Target, a PqqD family protein from Bacillota: MIKKKGTFVLRQLMEDFILIPCGKTAETVNQVLTLSETAAFIYERAESAKTAEQLVRLVSREYQVDEEDVREDVEEILETLKTAGILEETEEKA

Starting binder, a nanobody: QVQLVESGGGLVQPGRSLRLSCAASGYDLSLYYMAWYRQAPGKQRELVASIRRSGRTNYADSVKGRFTISRDNGKNTVYLQMNSLKPEDTAVYYCNVEYLGLWGQGTQVTVSS

Here is the predicted structure of the unmutated complex.
Amino acid sequence: MIKKKGTFVLRQLMEDFILIPCGKTAETVNQVLTLSETAAFIYERAESAKTAEQLVRLVSREYQVDEEDVREDVEEILETLKTAGILEETEEKA
Amino acid sequence: QVQLVESGGGLVQPGRSLRLSCAASGYDLSLYYMAWYRQAPGKQRELVASIRRSGRTNYADSVKGRFTISRDNGKNTVYLQMNSLKPEDTAVYYCNVEYLGLWGQGTQVTVSS
């Protein structure tokens, strides 16, 4: 299962999507992150989708492309966000 | 804090080679999809080369066969080997963590007689 890690506010400023640390997260994270449009789309929907496969379906539908054509990019985005410490995967059931 | 630092640029004659380096603090670059972009005066920034976490690479048509992106995980560094340089390769070169909008300051490459 995919969950958001830490507390952030996602804001769109012009064409940029900015992730701003808040609350206790702001005490240890002192820089903002800029996400691509697709990465922001995934970040906002990660918890409700719960799985990478559901996110592939959501991206496929939003951008009107086949799931196989976006699967690698969706998986790469998820690994990027997990490695950056703003998403995590757990063993919770859907 | 995360900082990307490009280095290795300079002034070289056509046909020569340069090797650009991108180093990071705070990030293990082996875990990220990394890319080199370039921007010439008056032009938009363009993708030059990219390397996925899997190691799969992509190149712009204009540099294919001449440039090679690679990484050295032991040194936490991503490289761009630029061979057979041409005047049209003149630009500021940036490394980038794809999807996160993390950019370095850039390193100038000038190819001129």

The site combines a helical surface spanning target E72 to A84 with a strand at L33 to L35 and its flanking residues. The binder's CDR1 and CDR2 start against the helical surface, while CDR3 also hydrogen-bonds along the strand. Numbering is sequential along each chain, not by an antibody scheme.

Every structure and binding verdict here comes from computation, not experiment. Each candidate makes substitutions in the best binder so far, called the reference, and is compared with it.

## Candidate 1

Problem: Is Y33S+Y99R+L100I predicted to bind worse than the reference?

Solution: Yes, far worse. In the reference, binder Y33 touches target E76, Y99 lies against target E76 and I77 with a backbone hydrogen bond to S36, and L100 rests on target T80. The candidate cannot be placed reliably. Losing aromatic surface may matter, but the substitutions cannot be judged separately.

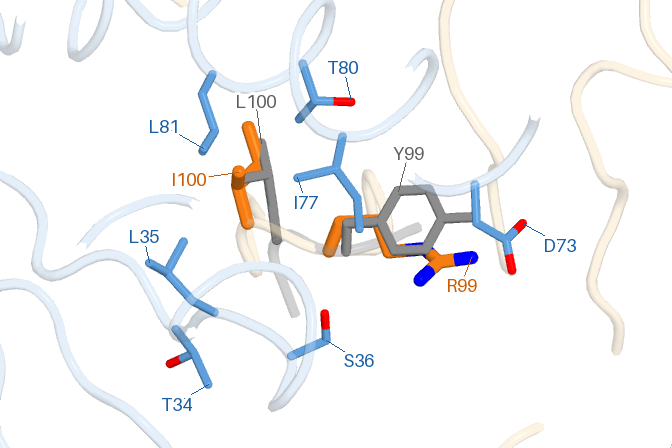
Y99R and L100I near target S36, I77 and T80, with old side chains gray, new ones orange and target residues blue. Only one of the repeated predictions is pictured each time, with dashes for its possible hydrogen bonds; a bond that most other predictions lack is treated as absent in the text.

## Candidate 2

Problem: Does Y32S+G101A+L102F improve predicted binding?

Solution: Yes, and it becomes the reference. In CDR1, S32 gives up the tyrosine's contacts with target T80, T83 and A84, and L31 leaves target T83, but binder Y27 now meets target T83 and A84. In CDR3, A101 touches target T34, where glycine made a backbone hydrogen bond. F102 reaches target Q31 and L33, which leucine did not steadily contact. Added nonpolar contact plausibly helps, though no single substitution can be credited.

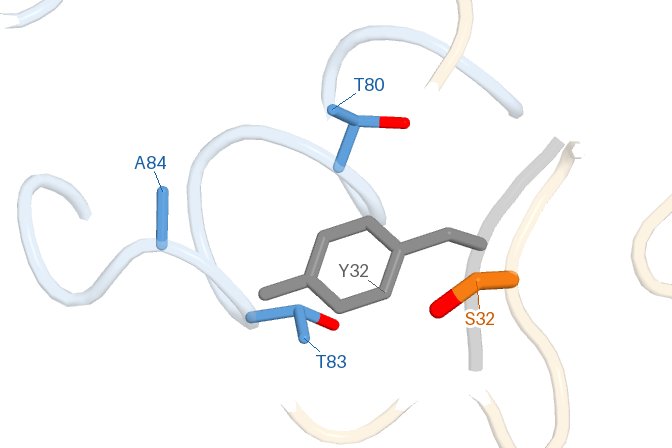
Y32S beside target T80, T83 and A84.

## Candidate 3

Problem: Would D28G+R52Q+L100W be preferred over the reference?

Solution: No, the reference is predicted to bind far better. Binder D28 only grazes target T83, but R52 in CDR2 forms salt bridges with target E72, D73 and E76, which neutral glutamine cannot do. Tryptophan also adds bulk near target T80. Either change could explain why no dependable pose emerges.

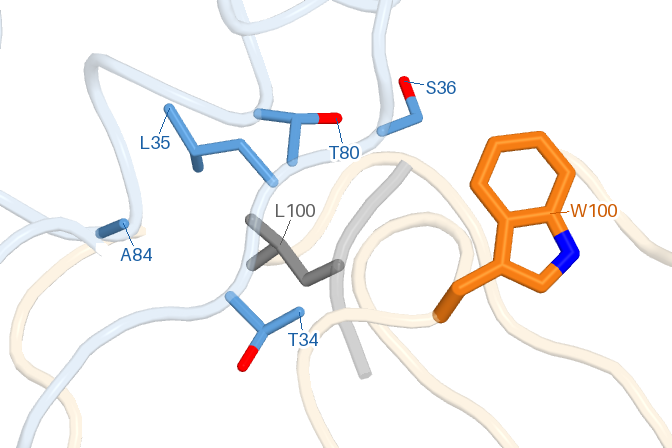
L100W, overlaid on the reference pose, near target L35, T80 and A84.

## Candidate 4

Problem: Is F102Y expected to bind worse than the reference?

Solution: Yes. Binder F102 sits against target Q31 and L33, whereas tyrosine only brushes these and A84. The added hydroxyl probably suits this partly nonpolar spot poorly.

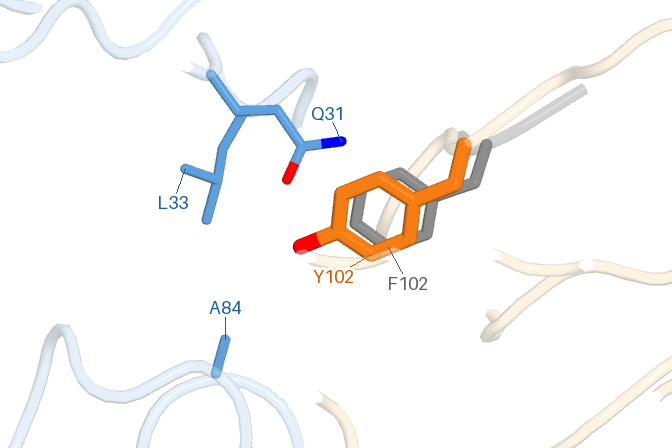
F102Y beside target Q31, L33 and A84.

## Candidate 5

Problem: Does L100S improve modelled binding?

Solution: No, it makes it far worse, leaving the pose uncertain. Small, polar serine presumably cannot replace the hydrophobic contact between binder L100 and target T80.

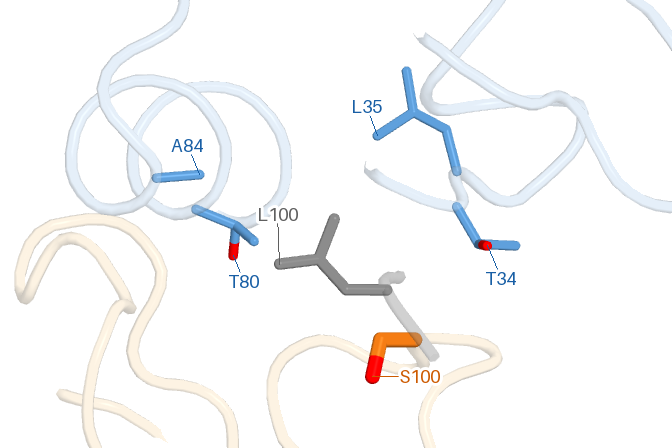
L100S, overlaid on the reference pose, near target L35 and T80.

## Candidate 6

Problem: Would Y27P+Y33D+Y99R be preferred for engaging the target?

Solution: No, the prediction strongly favors the reference, and the candidate has no trustworthy pose. The binder loses the ring of Y27 against target T83 and A84, that of Y33 against target E76, and that of Y99, which here also hydrogen-bonds to target D73. Aspartate near target E76 may add repulsion, but the causes are entangled.

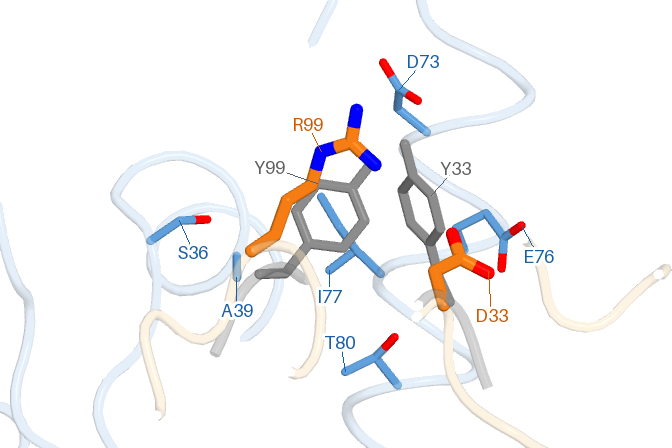
Y99R and Y33D, overlaid on the reference pose, near target D73, E76 and I77.

## Candidate 7

Problem: Is S32R predicted to bind worse than the reference?

Solution: Yes, far worse, with no reliable placement. Binder S32 has no lasting target contact, so lost contacts do not explain this. Tyrosine fitted here in the starting design, so arginine's charge may matter more than its size.

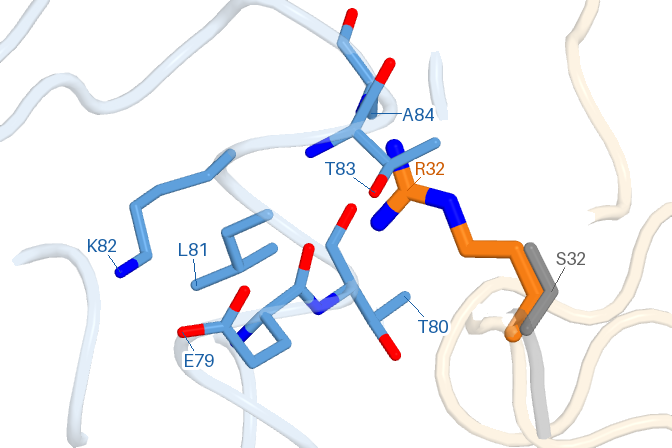
S32R, overlaid on the reference pose, near target T80, T83 and A84.

## Candidate 8

Problem: Does R53D improve predicted binding?

Solution: No, it makes it far worse, and the pose becomes doubtful. Binder R53 lies against target E76 and E79, with a salt bridge and a backbone hydrogen bond to E76. Aspartate is shorter and is probably repelled by these glutamates.

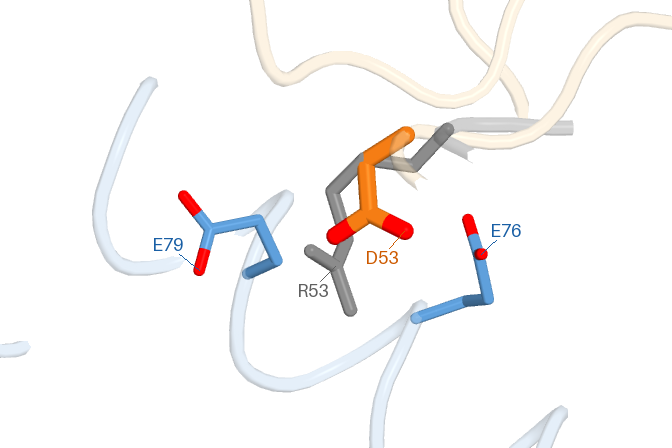
R53D beside target E76 and E79.

## Candidate 9

Problem: Would L100F be preferred over the reference?

Solution: No, the reference binds far better in the model. Phenylalanine keeps leucine's contact with target T80 and adds target L35 and A84, so the contacts alone do not explain the loss. The rigid ring may fit the space less comfortably than leucine.

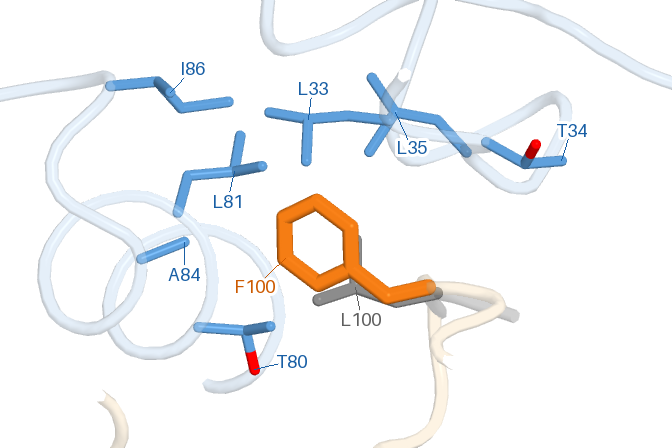
L100F among target L35, T80 and A84.

## Candidate 10

Problem: Is Y33A+R52Y+R53A expected to bind worse than the reference?

Solution: Yes, far worse, and no convincing complex forms. All three original side chains meet target E76, and binder R52 also pairs with target E72 and D73. Removing so much charge and surface together probably undermines the hold on this acidic patch.

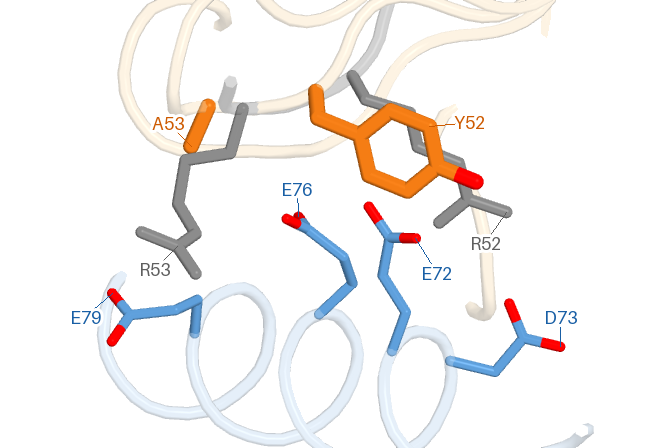
R52Y and R53A near target E72, D73, E76 and E79.

## Candidate 11

Problem: Does Y33S+L100F+A101E improve modelled binding?

Solution: No, it makes it far worse, without a settled pose. L100F is already unfavorable alone. Binder Y33 also loses its ring beside target E76, and a charged side chain replaces A101 against target T34, but their separate effects are unknown.

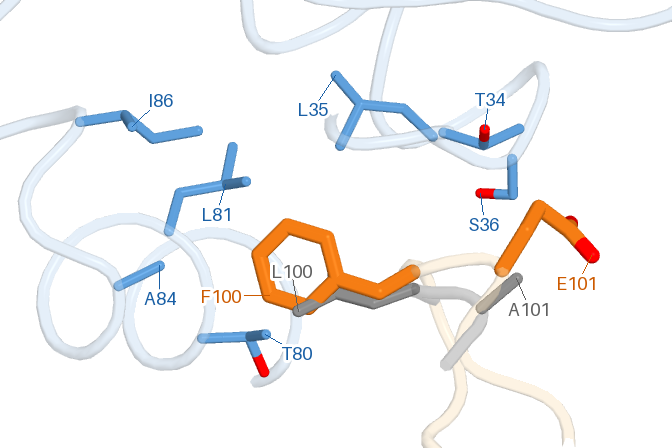
L100F and A101E near target T34, L35 and T80.

## Candidate 12

Problem: Would S32F+R53Y+R56Y be preferred for engaging the target?

Solution: No, the reference is predicted to bind far better, and the candidate's placement is uncertain. Tyrosines cannot keep the salt bridges from binder R53 to target E76 and from binder R56 to target E72. Phenylalanine adds bulk where serine made no regular contact. Which change matters most is unresolved.

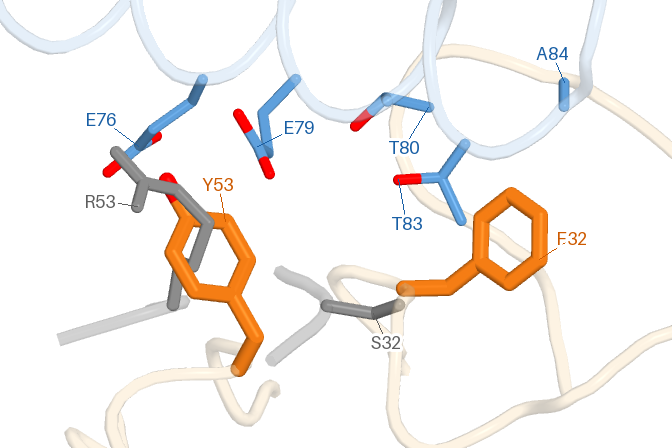
R53Y and S32F near target E76, E79, T80 and T83.

## Candidate 13

Problem: Is L100W predicted to bind worse than the reference?

Solution: Yes, far worse, with no credible pose. Together with the serine and phenylalanine results, this suggests that the space beside target T80 needs a medium-sized aliphatic side chain.

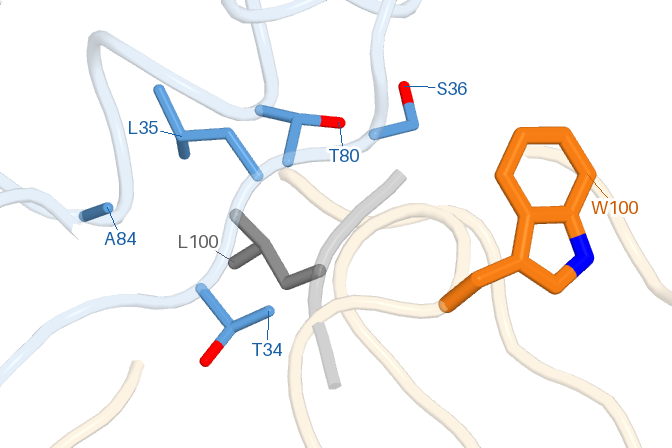
L100W, overlaid on the reference pose, near target T34, L35 and T80.

## Candidate 14

Problem: Does R53F improve predicted binding?

Solution: Yes, and it is carried forward as the reference. Phenylalanine loses the salt bridge to target E76 but keeps the backbone hydrogen bond and still lies against target E76 and E79. Binder Y99 gains a hydrogen bond to target E76 and contact with T80. Positive charge thus seems dispensable at binder position 53: a ring can cover the glutamates' methylene groups without the repulsion expected from aspartate.

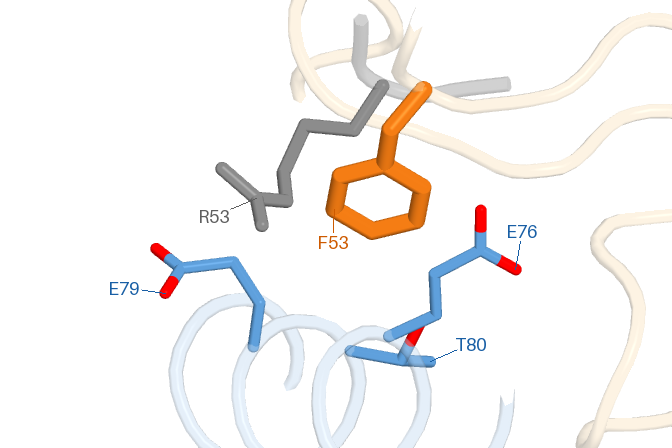
R53F beside target E76, E79 and T80.

## Candidate 15

Problem: Would R52F be preferred over the reference?

Solution: No, the reference is expected to bind far better, and the candidate cannot be positioned with confidence. Binder R52 pairs with target E72, D73 and E76. Unlike its neighbor, this position appears to need charge, which a ring cannot supply.

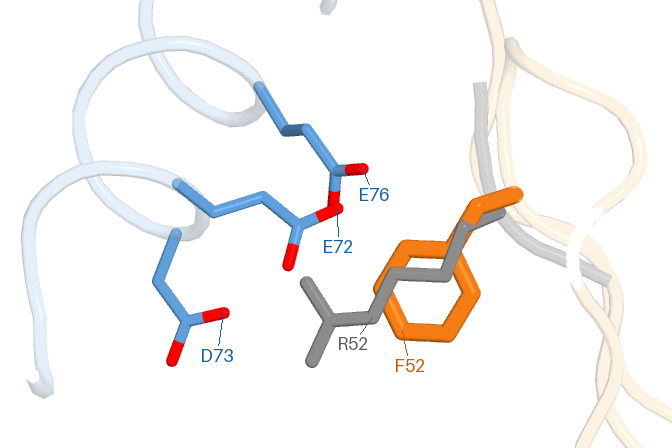
R52F, overlaid on the reference pose, near target E72, D73 and E76.

## Candidate 16

Problem: With F53 in place, is F102Y predicted to bind worse than the reference?

Solution: Yes, far worse. Tyrosine loses phenylalanine's contacts with target Q31 and L33 and only skims T34, while binder A101 loses its packing against target T34. The hydroxyl again seems to unseat this end of CDR3.

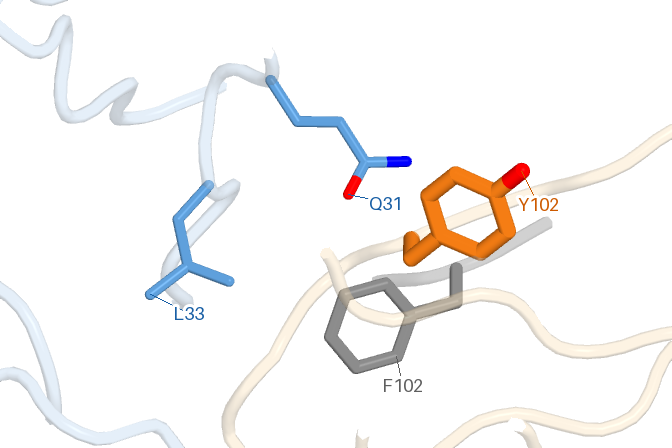
F102Y near target Q31 and L33.

## Candidate 17

Problem: Does F53R+R56K+A101G improve modelled binding?

Solution: No, it makes it worse. Binder R53 regains its salt bridge to target E76, but the hydrogen bonds from its backbone and from Y99 to that residue disappear. K56 keeps the salt bridge to target E72. G101 keeps the backbone hydrogen bond that A101 makes to target T34 in this reference, but loses the methyl contact. Undoing R53F probably contributes, though the others may too.

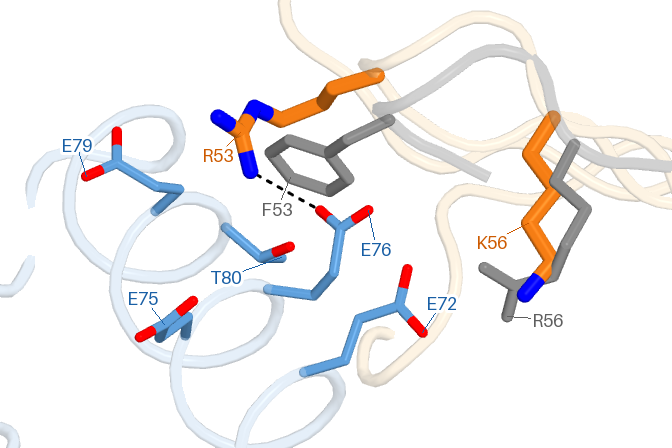
F53R and R56K near target E72, E76 and E79.

## What the predictions favor

The best design overall is candidate 14, carrying Y32S+R53F+G101A+L102F: QVQLVESGGGLVQPGRSLRLSCAASGYDLSLSYMAWYRQAPGKQRELVASIRFSGRTNYADSVKGRFTISRDNGKNTVYLQMNSLKPEDTAVYYCNVEYLAFWGQGTQVTVSS

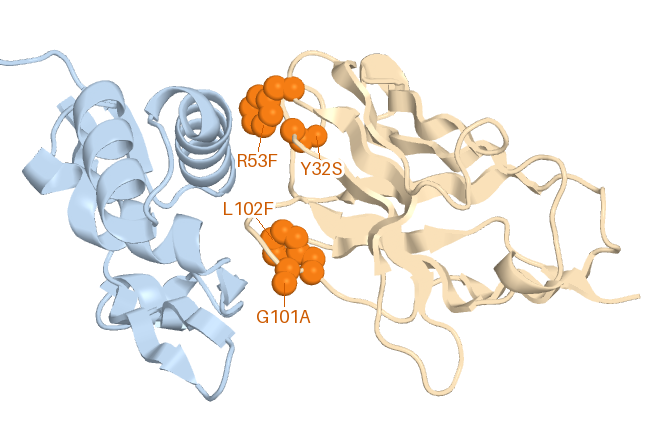
The final complex, with the target pale blue, the binder pale orange and side chains that differ from the start as orange spheres.

It is predicted to bind far better than the starting design, with moderate confidence in its interface.

Against the target's acidic E72, D73 and E76, the predictions favor arginine at binder position 52. Binder R56 adds a salt bridge to target E72, though it is never tested alone. At binder position 53, phenylalanine over target E76 and E79 is preferred to arginine, and aspartate is best avoided.

In CDR3, the predictions favor leucine at position 100 against target T80, rather than serine or an aromatic ring, and phenylalanine rather than tyrosine at 102 against target Q31 and L33. Binder Y99 and A101 hydrogen-bond through their backbones to target S36 and T34, and Y99 also engages target D73, E76, I77 and T80. In CDR1, Y27 covers target T83 and A84, and arginine at binder position 32 is disfavored. Keeping Y27, Y33, Y99 and A101 looks prudent, although each is changed only alongside other substitutions.